The starting design is a 70-residue minibinder that lays one strand and one helix against its target, the B chain of the potassium-transporting ATPase from Eubacterium (the sequence shown may be a single domain).

Target: MNAEFTEKAITKQVSKWQVSCQAFAGTQLEELAAMTALCYKDDNSDMGQAVYRQVCQHYPNADAIFKNIGCRWVGYNDKTGLSGVNIDGNIIRKGSADAVQNYFLALGHAFPDACILAEKAARTLGHKTEVICKNGRVIGMVTLVLEQAVLSKNQKNENALSA

Starting binder: SVRLQFFNFNDGTSIVVEIPEEVKTLRDAIRFARKVYNELREEGIPEPFAKLVAASIIAEGAKREEEEEQ

Here is the predicted structure of the unmutated complex.
């Protein structure tokens, strides 16, 4: 890893991503968190690493899951628009709603209306989204927003206390 | 009713909203979404997350209104 990469990683630690998700089809949040961590662990993008780190902050067993399950990263495929992981016979993929819809169409799977509505809501706000699916079932959608740096928030708190 | 489940990975907050069947129109959904948004903000939920929940309620209301016309 070269010094230029190290400097960019340090700068990214100052940026504040707000990462949330929505679960679909009765998927438990613990399962969604585990599949999300696996899908983003080897995603080298700024947003992908923000997702991975924040999920692992609240689900610290992501390393244990990775150790106990043979998994293989599947890098971004520009024909499908998907990336993800193959793990213990499961195919976990993420991508835009359009990319996952095309993938489901090719497999003969129905794409859930709930996810279409969720993406529309996020897009109306200008939020970034990625849909996560497992073996032809949409399990959740990750939503990302870039906020101002943490230093601005601390300055506001000091001003509020100085009355 | 429709159940929406959200989780904020930044702070570990979990939100479940059930949208009553009585919310049948876009106007009903906007009114309900405003109430939920204000409650979430009073509880300290960050604005982007509270907005996402509100926008999701409005999208459901729009869908219900379209279905009523069919």
């Amino acid at each position: 890893m070269n010094a230029e990469f190290t400097e960019k990683a340090i700068t990214k630690q100052v940026s504040k991503w707000q990462v949330s998700c929505q679960a679909f089809a009765g998927t438990q949040l613990e399962e969604l968190a585990a599949m999300t961590a696996l899908c983003y662990k080897d995603d080298n993008s700024d947003m992908g690493q923000a997702v991975y780190r924040q999920v692992c902050q609240h689900y610290p067993n992501a390393d244990a899951i990775f150790k106990n399950i043979g998994c293989r990263w599947v890098g971004y495929n520009d024909k499908t628009g998907l990336s993800g992981v193959n793990i213990d016979g499961n195919i976990i993929r993420k991508g835009s709603a359009d990319a996952v819809q095309n993938y489901f169409l090719a497999l003969g799977h129905a794409f859930p209306d709930a996810c279409i509505l969720a993406e529309k809501a996020a897009r109306t706000l200008g939020h970034k989204t990625e849909v996560i699916c497992k073996n032809g079932r949409v399990i959740g959608m990750v939503t990302l927003v870039l906020e101002q740096a943490v230093l601005s928030k601390n300055q506001k708190n000091e001003n509020a206390l100085s009355a | 009713s429709v159940r929406l489940q959200f989780f904020n990975f930044n702070d570990g907050t979990s939100i479940v909203v059930e949208i009553p069947e009585e919310v049948k129109t876009l106007r009903d959904a906007i009114r309900f979404a405003r109430k939920v948004y204000n409650e979430l903000r009073e509880e300290g939920i960050p604005e982007p997350f509270a907005k996402l929940v509100a926008a999701s309620i409005i999208a459901e209301g729009a869908k219900r209104e379209e279905e009523e016309e069919q």

The binder's first strand and the following loop pair with a target strand: Q5 makes a backbone hydrogen bond with target A23, F7 with target C21, and F9 and N10 with target V19. The ring of F7 rests against target C21, L29 and Y59, and that of F9 among target V19, C21, Q54 and V55. On the binder's second helix, P48 and F49 meet target V145 and S20, respectively, while K51, L52, A55 and A59 cover a nonpolar patch that includes target L117, A121, A122 and L125. Binder K63 forms a salt bridge with target D113.

All structures and binding effects here are computed, and only experiments could confirm them. Each step edits the parent sequence, meaning the best design so far.

## Step 1: Q5N/F9M/L52F

The complex with the binder bearing Q5N/F9M/L52F is predicted to be looser than with the parent sequence. N5 preserves the strand pairing, but M9 loses target Q54 and the backbone hydrogen bond to target H58, while reaching target T36. F52 exchanges target L125 for target Q22 and M141. A flexible methionine may fill the site less well than a flat ring, although the three effects cannot be separated. The edits are dropped.

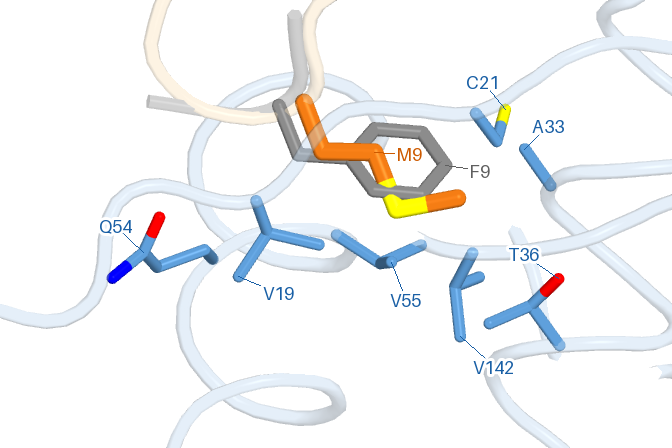
F9M with target V19, C21, A33, T36, Q54, V55 and V142, showing the old side chain in gray, the new one in orange and target residues in blue. The close-ups each come from a single predicted structure, whose polar contacts are dashed; the text counts only contacts that most of the models share.

## Step 2: F7Q/D11Y/G12M

Compared with the parent sequence, F7Q/D11Y/G12M gives weaker predicted binding. Q7 gains hydrogen bonds to target H58 and Y59 but gives up the ring's packing against target C21 and Y59. M12 leans on target H58 without glycine's backbone hydrogen bond, and Y11 finds no lasting partner. Polar groups must shed water to bond with each other, so the new bonds may not repay the lost packing. The parent sequence stands.

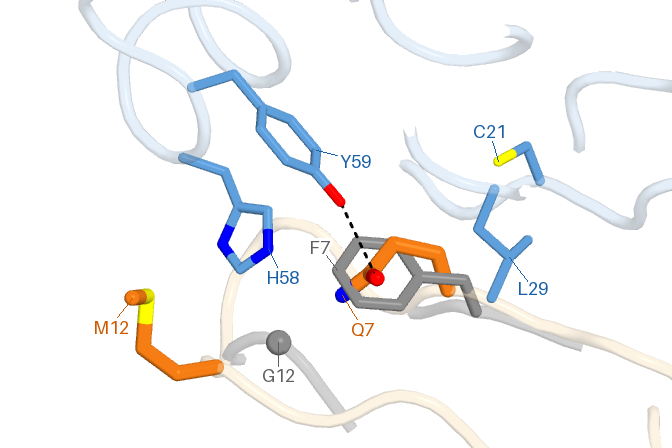
F7Q and G12M with target C21, L29, H58 and Y59.

## Step 3: L4F/F9M/P48N

Predicted affinity after L4F/F9M/P48N is greatly reduced, and the edits are discarded. Beforehand, L4 grazes target Q22, F9 sits between the target's strand and helix, and P48 touches target V145. The variant cannot be placed reliably, so its contacts are unknown. Since the binder with F9M still docks in step 1, L4F or P48N probably contributes to the loss.

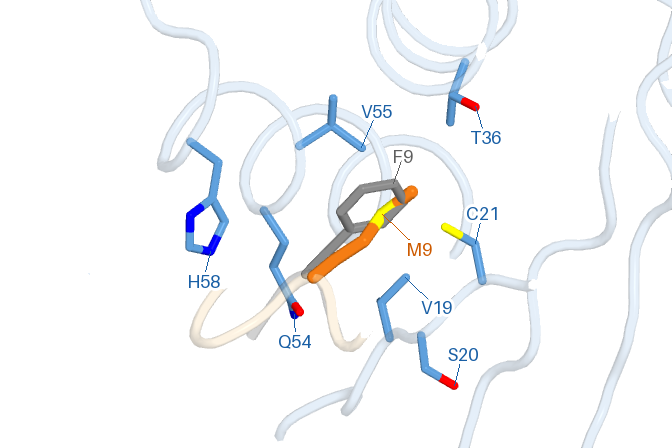
F9M with target V19, S20, C21, T36, Q54, V55 and H58.

## Step 4: P48Y

Introduce P48Y and the result is an improvement in predicted binding. Where proline reaches only target V145, tyrosine also lies against target Q18 and E147. Elsewhere, binder N8 settles against target S20, and binder N10 gains a hydrogen bond to target Q18. The broad aromatic side chain appears to cover surface beyond the reach of proline's compact ring. P48Y enters the parent sequence.

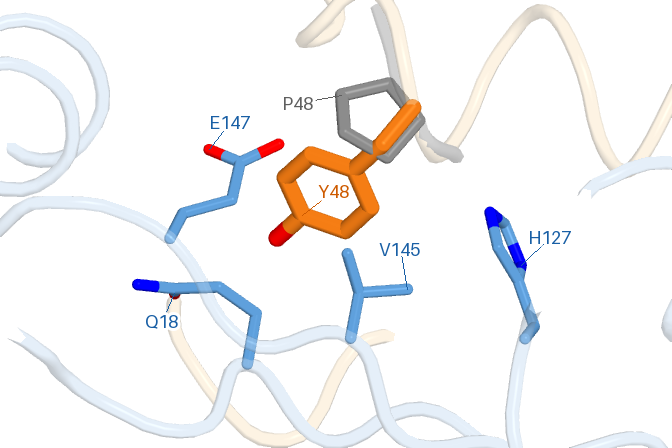
P48Y with target Q18, H127, V145 and E147.

## Step 5: F9I/I45L/L52I

Under F9I/I45L/L52I, computed affinity falls sharply. In the parent sequence, F9 now also touches target S20, A33 and Y59, L52 meets target A122, L125 and T143, and I45 has no regular partner. No dependable bound arrangement emerges for the variant. Isoleucine is nonpolar but branches next to the backbone, so its shape may fit poorly at position 9, position 52 or both. None of the edits is kept.

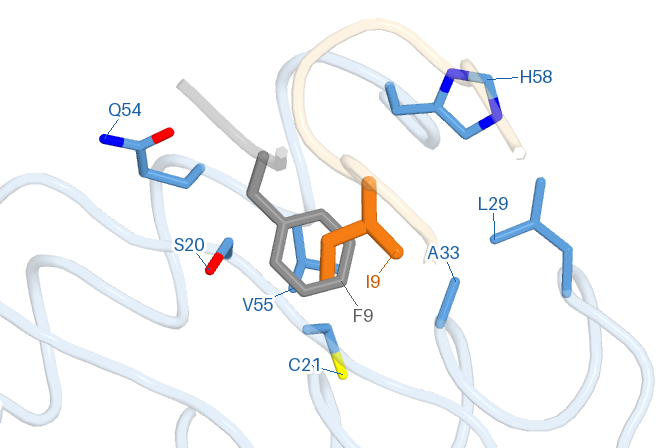
F9I with target S20, C21, L29, A33, Q54, V55 and H58.

## Step 6: F6M/T13S/L52F

The binder bearing F6M/T13S/L52F is expected to form a looser complex than the parent sequence does. M6 still meets target Q22, and position 13 stays out of steady contact. F52 keeps target A122 but trades target L125 and T143 for target A118, A121 and M141. As in step 1, the larger ring leaves target L125, hinting that leucine suits this patch better, though F6M may also cost something. The edits are set aside.

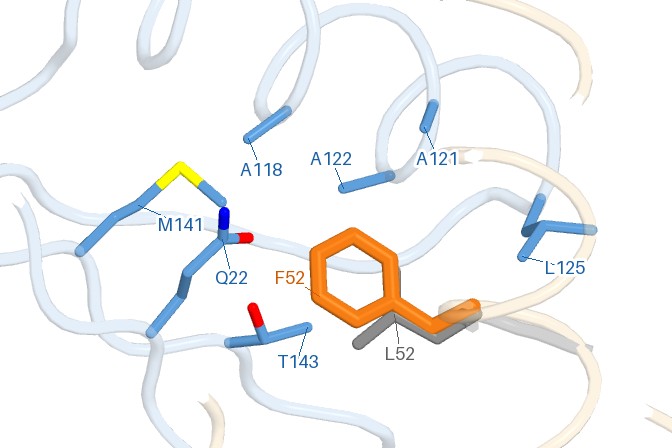
L52F with target Q22, A118, A121, A122, L125, M141 and T143.

## Step 7: Q5M/F6I/F9I

Against the parent sequence, Q5M/F6I/F9I is predicted to bind far more weakly, and it is not retained. The original residues pair with target A23, rest on target Q22 and fill the pocket beside target V55, respectively. The variant's placement is too uncertain to assign new contacts. Step 5 ends similarly, which makes the shared F9I a suspect without isolating it.

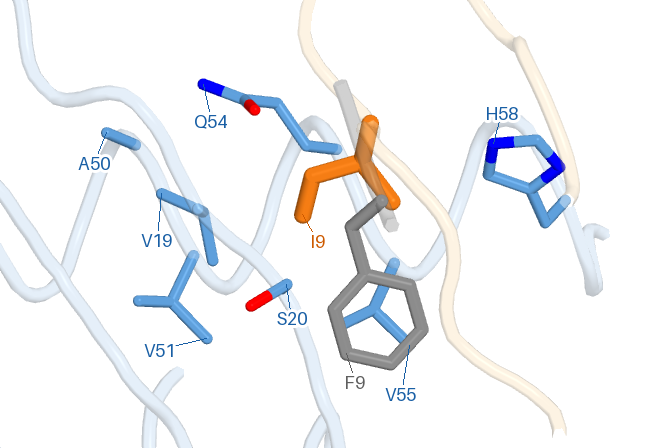
F9I with target V19, S20, A50, V51, Q54, V55 and H58.

## Step 8: F7E/N10Q/A55V

Modelled affinity after F7E/N10Q/A55V is reduced. E7 hydrogen-bonds to target H58 and Y59 but loses the ring's packing against target C21, echoing step 2. Q10, one methylene longer than asparagine, touches target Q54 without the former hydrogen bonds to target Q18, V19 and Q54. V55 adds contact with target T124. The losses along the strand and loop plausibly outweigh the gains, and the parent sequence is unchanged.

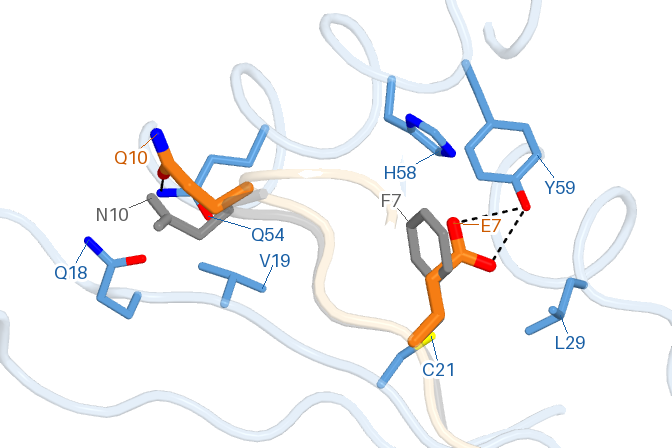
F7E and N10Q with target Q18, V19, C21, L29, Q54, H58 and Y59.

## Step 9: L4G

Introducing L4G brings a steep decline in predicted binding. Leucine only brushes target Q22 and glycine makes no lasting contact, so the interface does not explain so large an effect. Glycine removes the side chain and frees the backbone, which may destabilize the strand that pairs with the target. L4 stays.

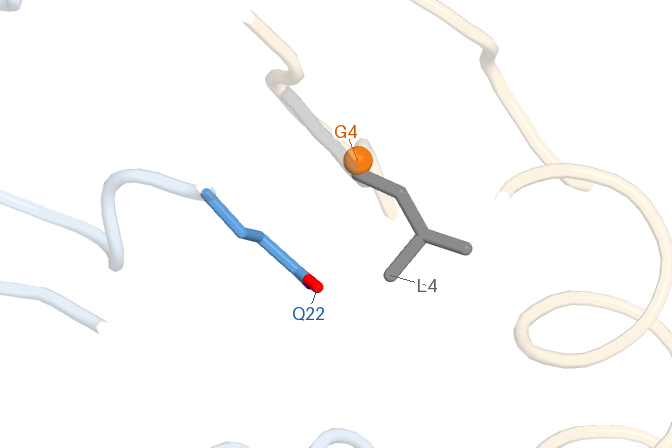
L4G with target Q22.

## Step 10: F9K

Under F9K, predicted affinity moves far downward. Phenylalanine occupies a largely nonpolar pocket whose lining includes target V19, C21, A33, V55 and Y59, whereas the lysine variant has no trustworthy docked position. Burying a charge here would probably be costly, as would leaving the pocket empty. This single edit shows the importance of F9 directly, and phenylalanine is retained.

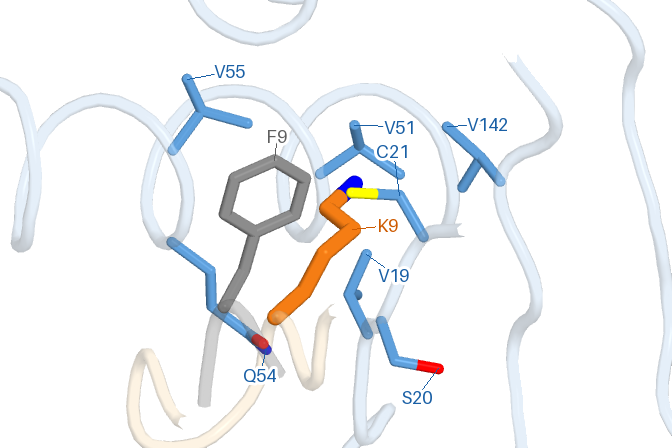
F9K, with the variant laid onto the earlier design's pose, beside target V19, S20, C21, V51, Q54, V55 and V142.

## Step 11: F49S

The complex formed with F49S is predicted to be much looser than with the parent sequence. Serine loses the ring's contact with target S20, and the salt bridge from binder K63 to target D113 disappears, although binder Y48 gains a hydrogen bond to target Q18. Beyond covering the target strand, the bulky phenylalanine may brace the binder's own helix. The edit is dropped.

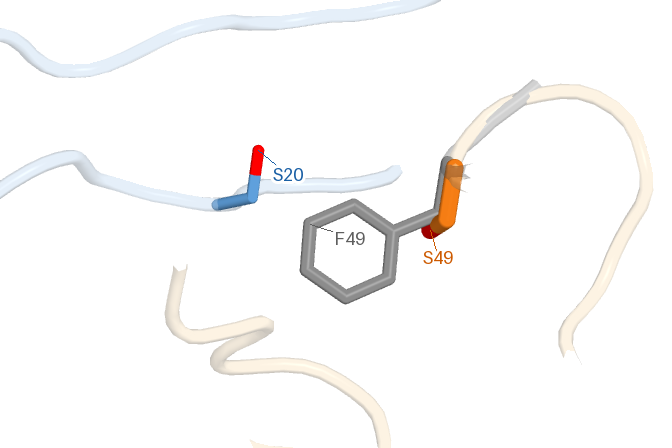
F49S with target S20.

## Step 12: F6L

Relative to the parent sequence, F6L gives weaker computed binding. Leucine still lies against target Q22, but binder N8 loses target S20 and binder K63 loses its salt bridge. Together with the methionine and isoleucine variants of steps 6 and 7, this suggests that the ring supports the surrounding interface better than a nonaromatic side chain does. F6 remains.

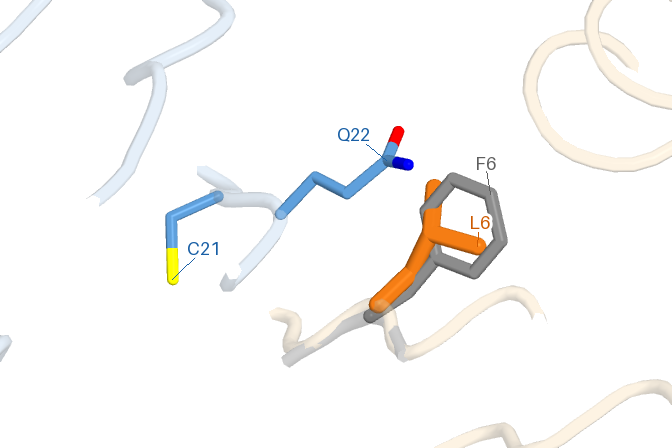
F6L with target C21 and Q22.

## Step 13: F9L/D11E/L52V

Expected affinity after F9L/D11E/L52V is much reduced, so the parent sequence stands. D11 originally just skims target H58, whereas F9 and L52 are well packed, against target V55 and L125 among others. With no reliable model of the new complex, the cause is uncertain. Shrinking both nonpolar side chains may leave their sites underfilled.

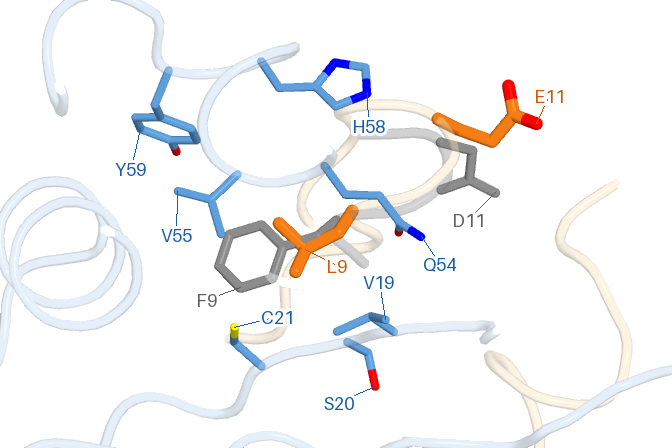
F9L and D11E with target V19, S20, C21, Q54, V55, H58 and Y59.

## Step 14: Q5W/N10L/K63I

Introduce Q5W/N10L/K63I and predicted binding declines severely. The binder also docks differently. L10 abandons asparagine's hydrogen bonds, pairs with target C21 and enters roughly the region that F7 and F9 occupied. W5 leaves target A23 for target L117, while I63 loses the salt bridge and only grazes the target. Making the loop more nonpolar may encourage a competing strand alignment. The edits are discarded.

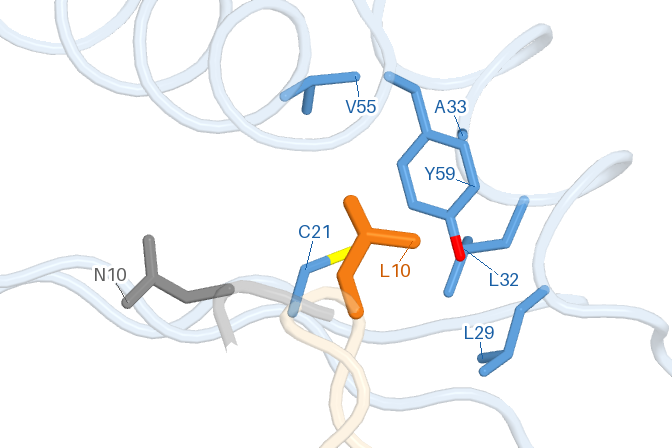
N10L, with the old binder laid onto the new pose, beside target C21, L29, L32, A33, V55 and Y59.

## Step 15: Q5A/A29G/S56N

Under Q5A/A29G/S56N, modelled affinity moves upward. A5 keeps the backbone hydrogen bond to target A23, which does not use the side chain, and binder position 29 has no steady contact before or after. Serine at position 56 scarcely reaches target Q22 and A121, but the longer asparagine hydrogen-bonds to target Q22. That bond may help, though no edit is isolated. The gain comes despite loss of the K63 salt bridge, and all three edits join the parent sequence.

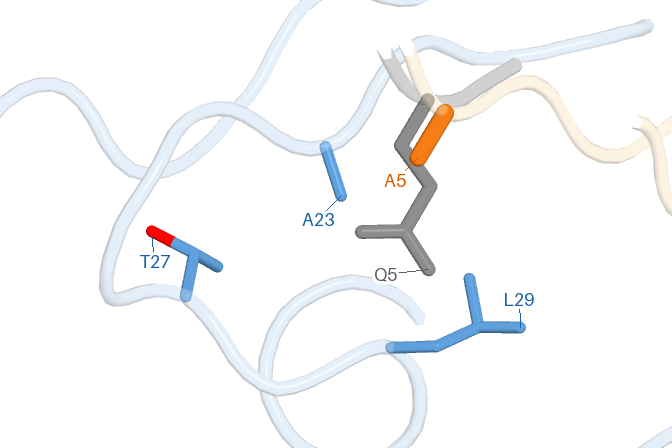
Q5A with target A23, T27 and L29.

## Step 16: N8L/N10H/K51Y

The binder bearing N8L/N10H/K51Y is predicted to form a far looser complex than the parent sequence does. L8 retains only a glancing contact with target S20, and H10 replaces the hydrogen bonds to target Q18, V19 and Q54 with a backbone bond to target H58. Y51 leaves target L125 for target N154, N157, E158 and L161. These contacts near the end of the chain apparently cannot compensate for disturbing the central interface. The edits are not kept.

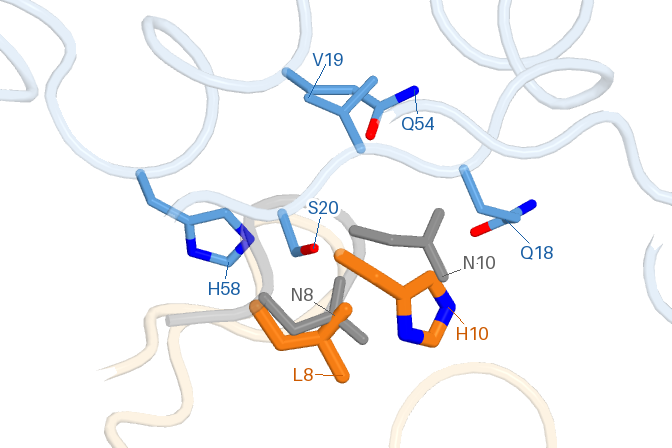
N10H and N8L with target Q18, V19, S20, Q54 and H58.

## Step 17: N56D

Compared with the parent sequence, N56D is computed to bind much more weakly. Aspartate keeps the hydrogen bond to target Q22 and adds contact with target A118, but it brings a negative charge beside a nonpolar patch. Elsewhere, N10 loses its backbone pairing with target V19, N8 loses target S20, and F7 loses target H58. The cost of partly burying the charge may unsettle the wider interface. N56 stays.

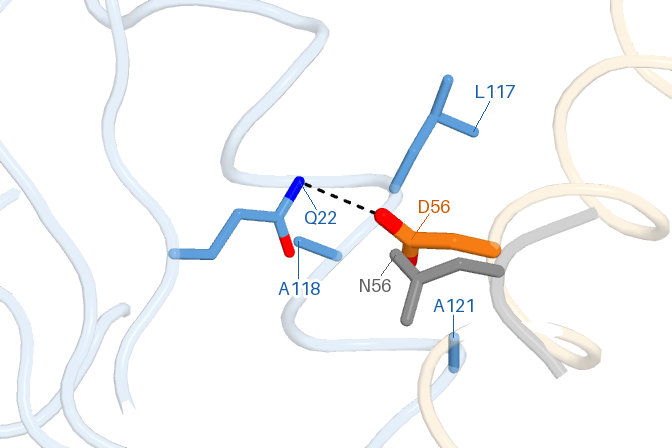
N56D with target Q22, L117, A118 and A121.

## Step 18: I19V/I45A/E68A

Predicted affinity after I19V/I45A/E68A is improved, and the edits are carried forward. None of these binder positions touches the target consistently before or after, and N56 even loses its hydrogen bond to target Q22. The contacts therefore do not explain the gain, which might arise within the binder's own fold.

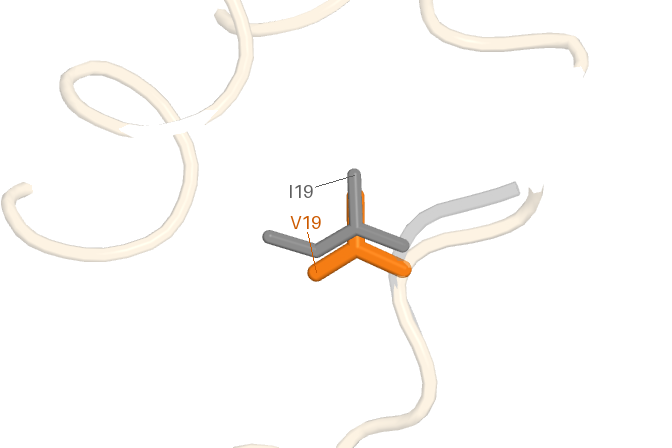
I19V, with no target residue close enough to be drawn.

## The resulting design

The best design carries Q5A/I19V/A29G/I45A/P48Y/S56N/E68A. It is predicted to bind far better than the starting design, with a confidently modelled interface.

Final binder: SVRLAFFNFNDGTSIVVEVPEEVKTLRDGIRFARKVYNELREEGAPEYFAKLVAANIIAEGAKREEEAEQ

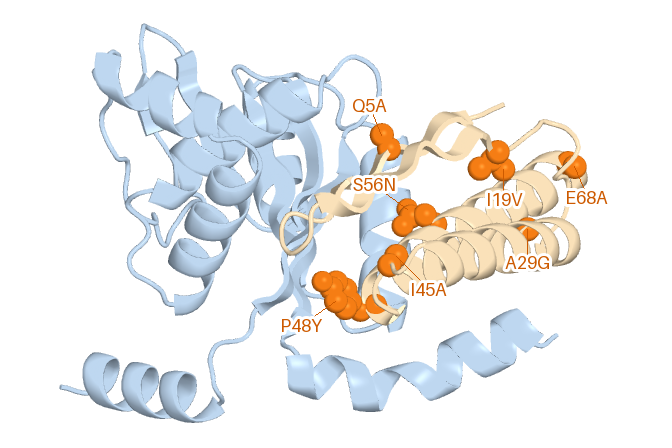
The whole final complex, with the target in pale blue, the binder in pale orange and side chains that differ from the start as orange spheres.

## What the target wants

The predictions favor a binder strand and loop that pair with target V19, C21 and A23. Alanine suffices at binder position 5, where the backbone makes the bond. Phenylalanine is preferred at position 6 against target Q22, at position 7 against target L29 and Y59, and especially at position 9, in the pocket between the target's strand and helix. Asparagine at position 10 supplies hydrogen bonds to target Q18, V19 and Q54.

On the binder's helix, the predictions favor tyrosine at position 48 against target Q18 and V145, phenylalanine at 49 against target S20, leucine at 52 on the nonpolar patch, and neutral asparagine over aspartate at 56. The preferences at positions 7, 10 and 52 are less certain because they rest on combined edits. The salt bridge to target D113 appears dispensable.

The changes to avoid, by these predictions, are lysine at position 9, negative charge at 56, glycine at 4, and replacement of the interface rings with smaller or polar side chains. New contacts elsewhere seem to be a poor exchange for intact strand pairing and aromatic packing.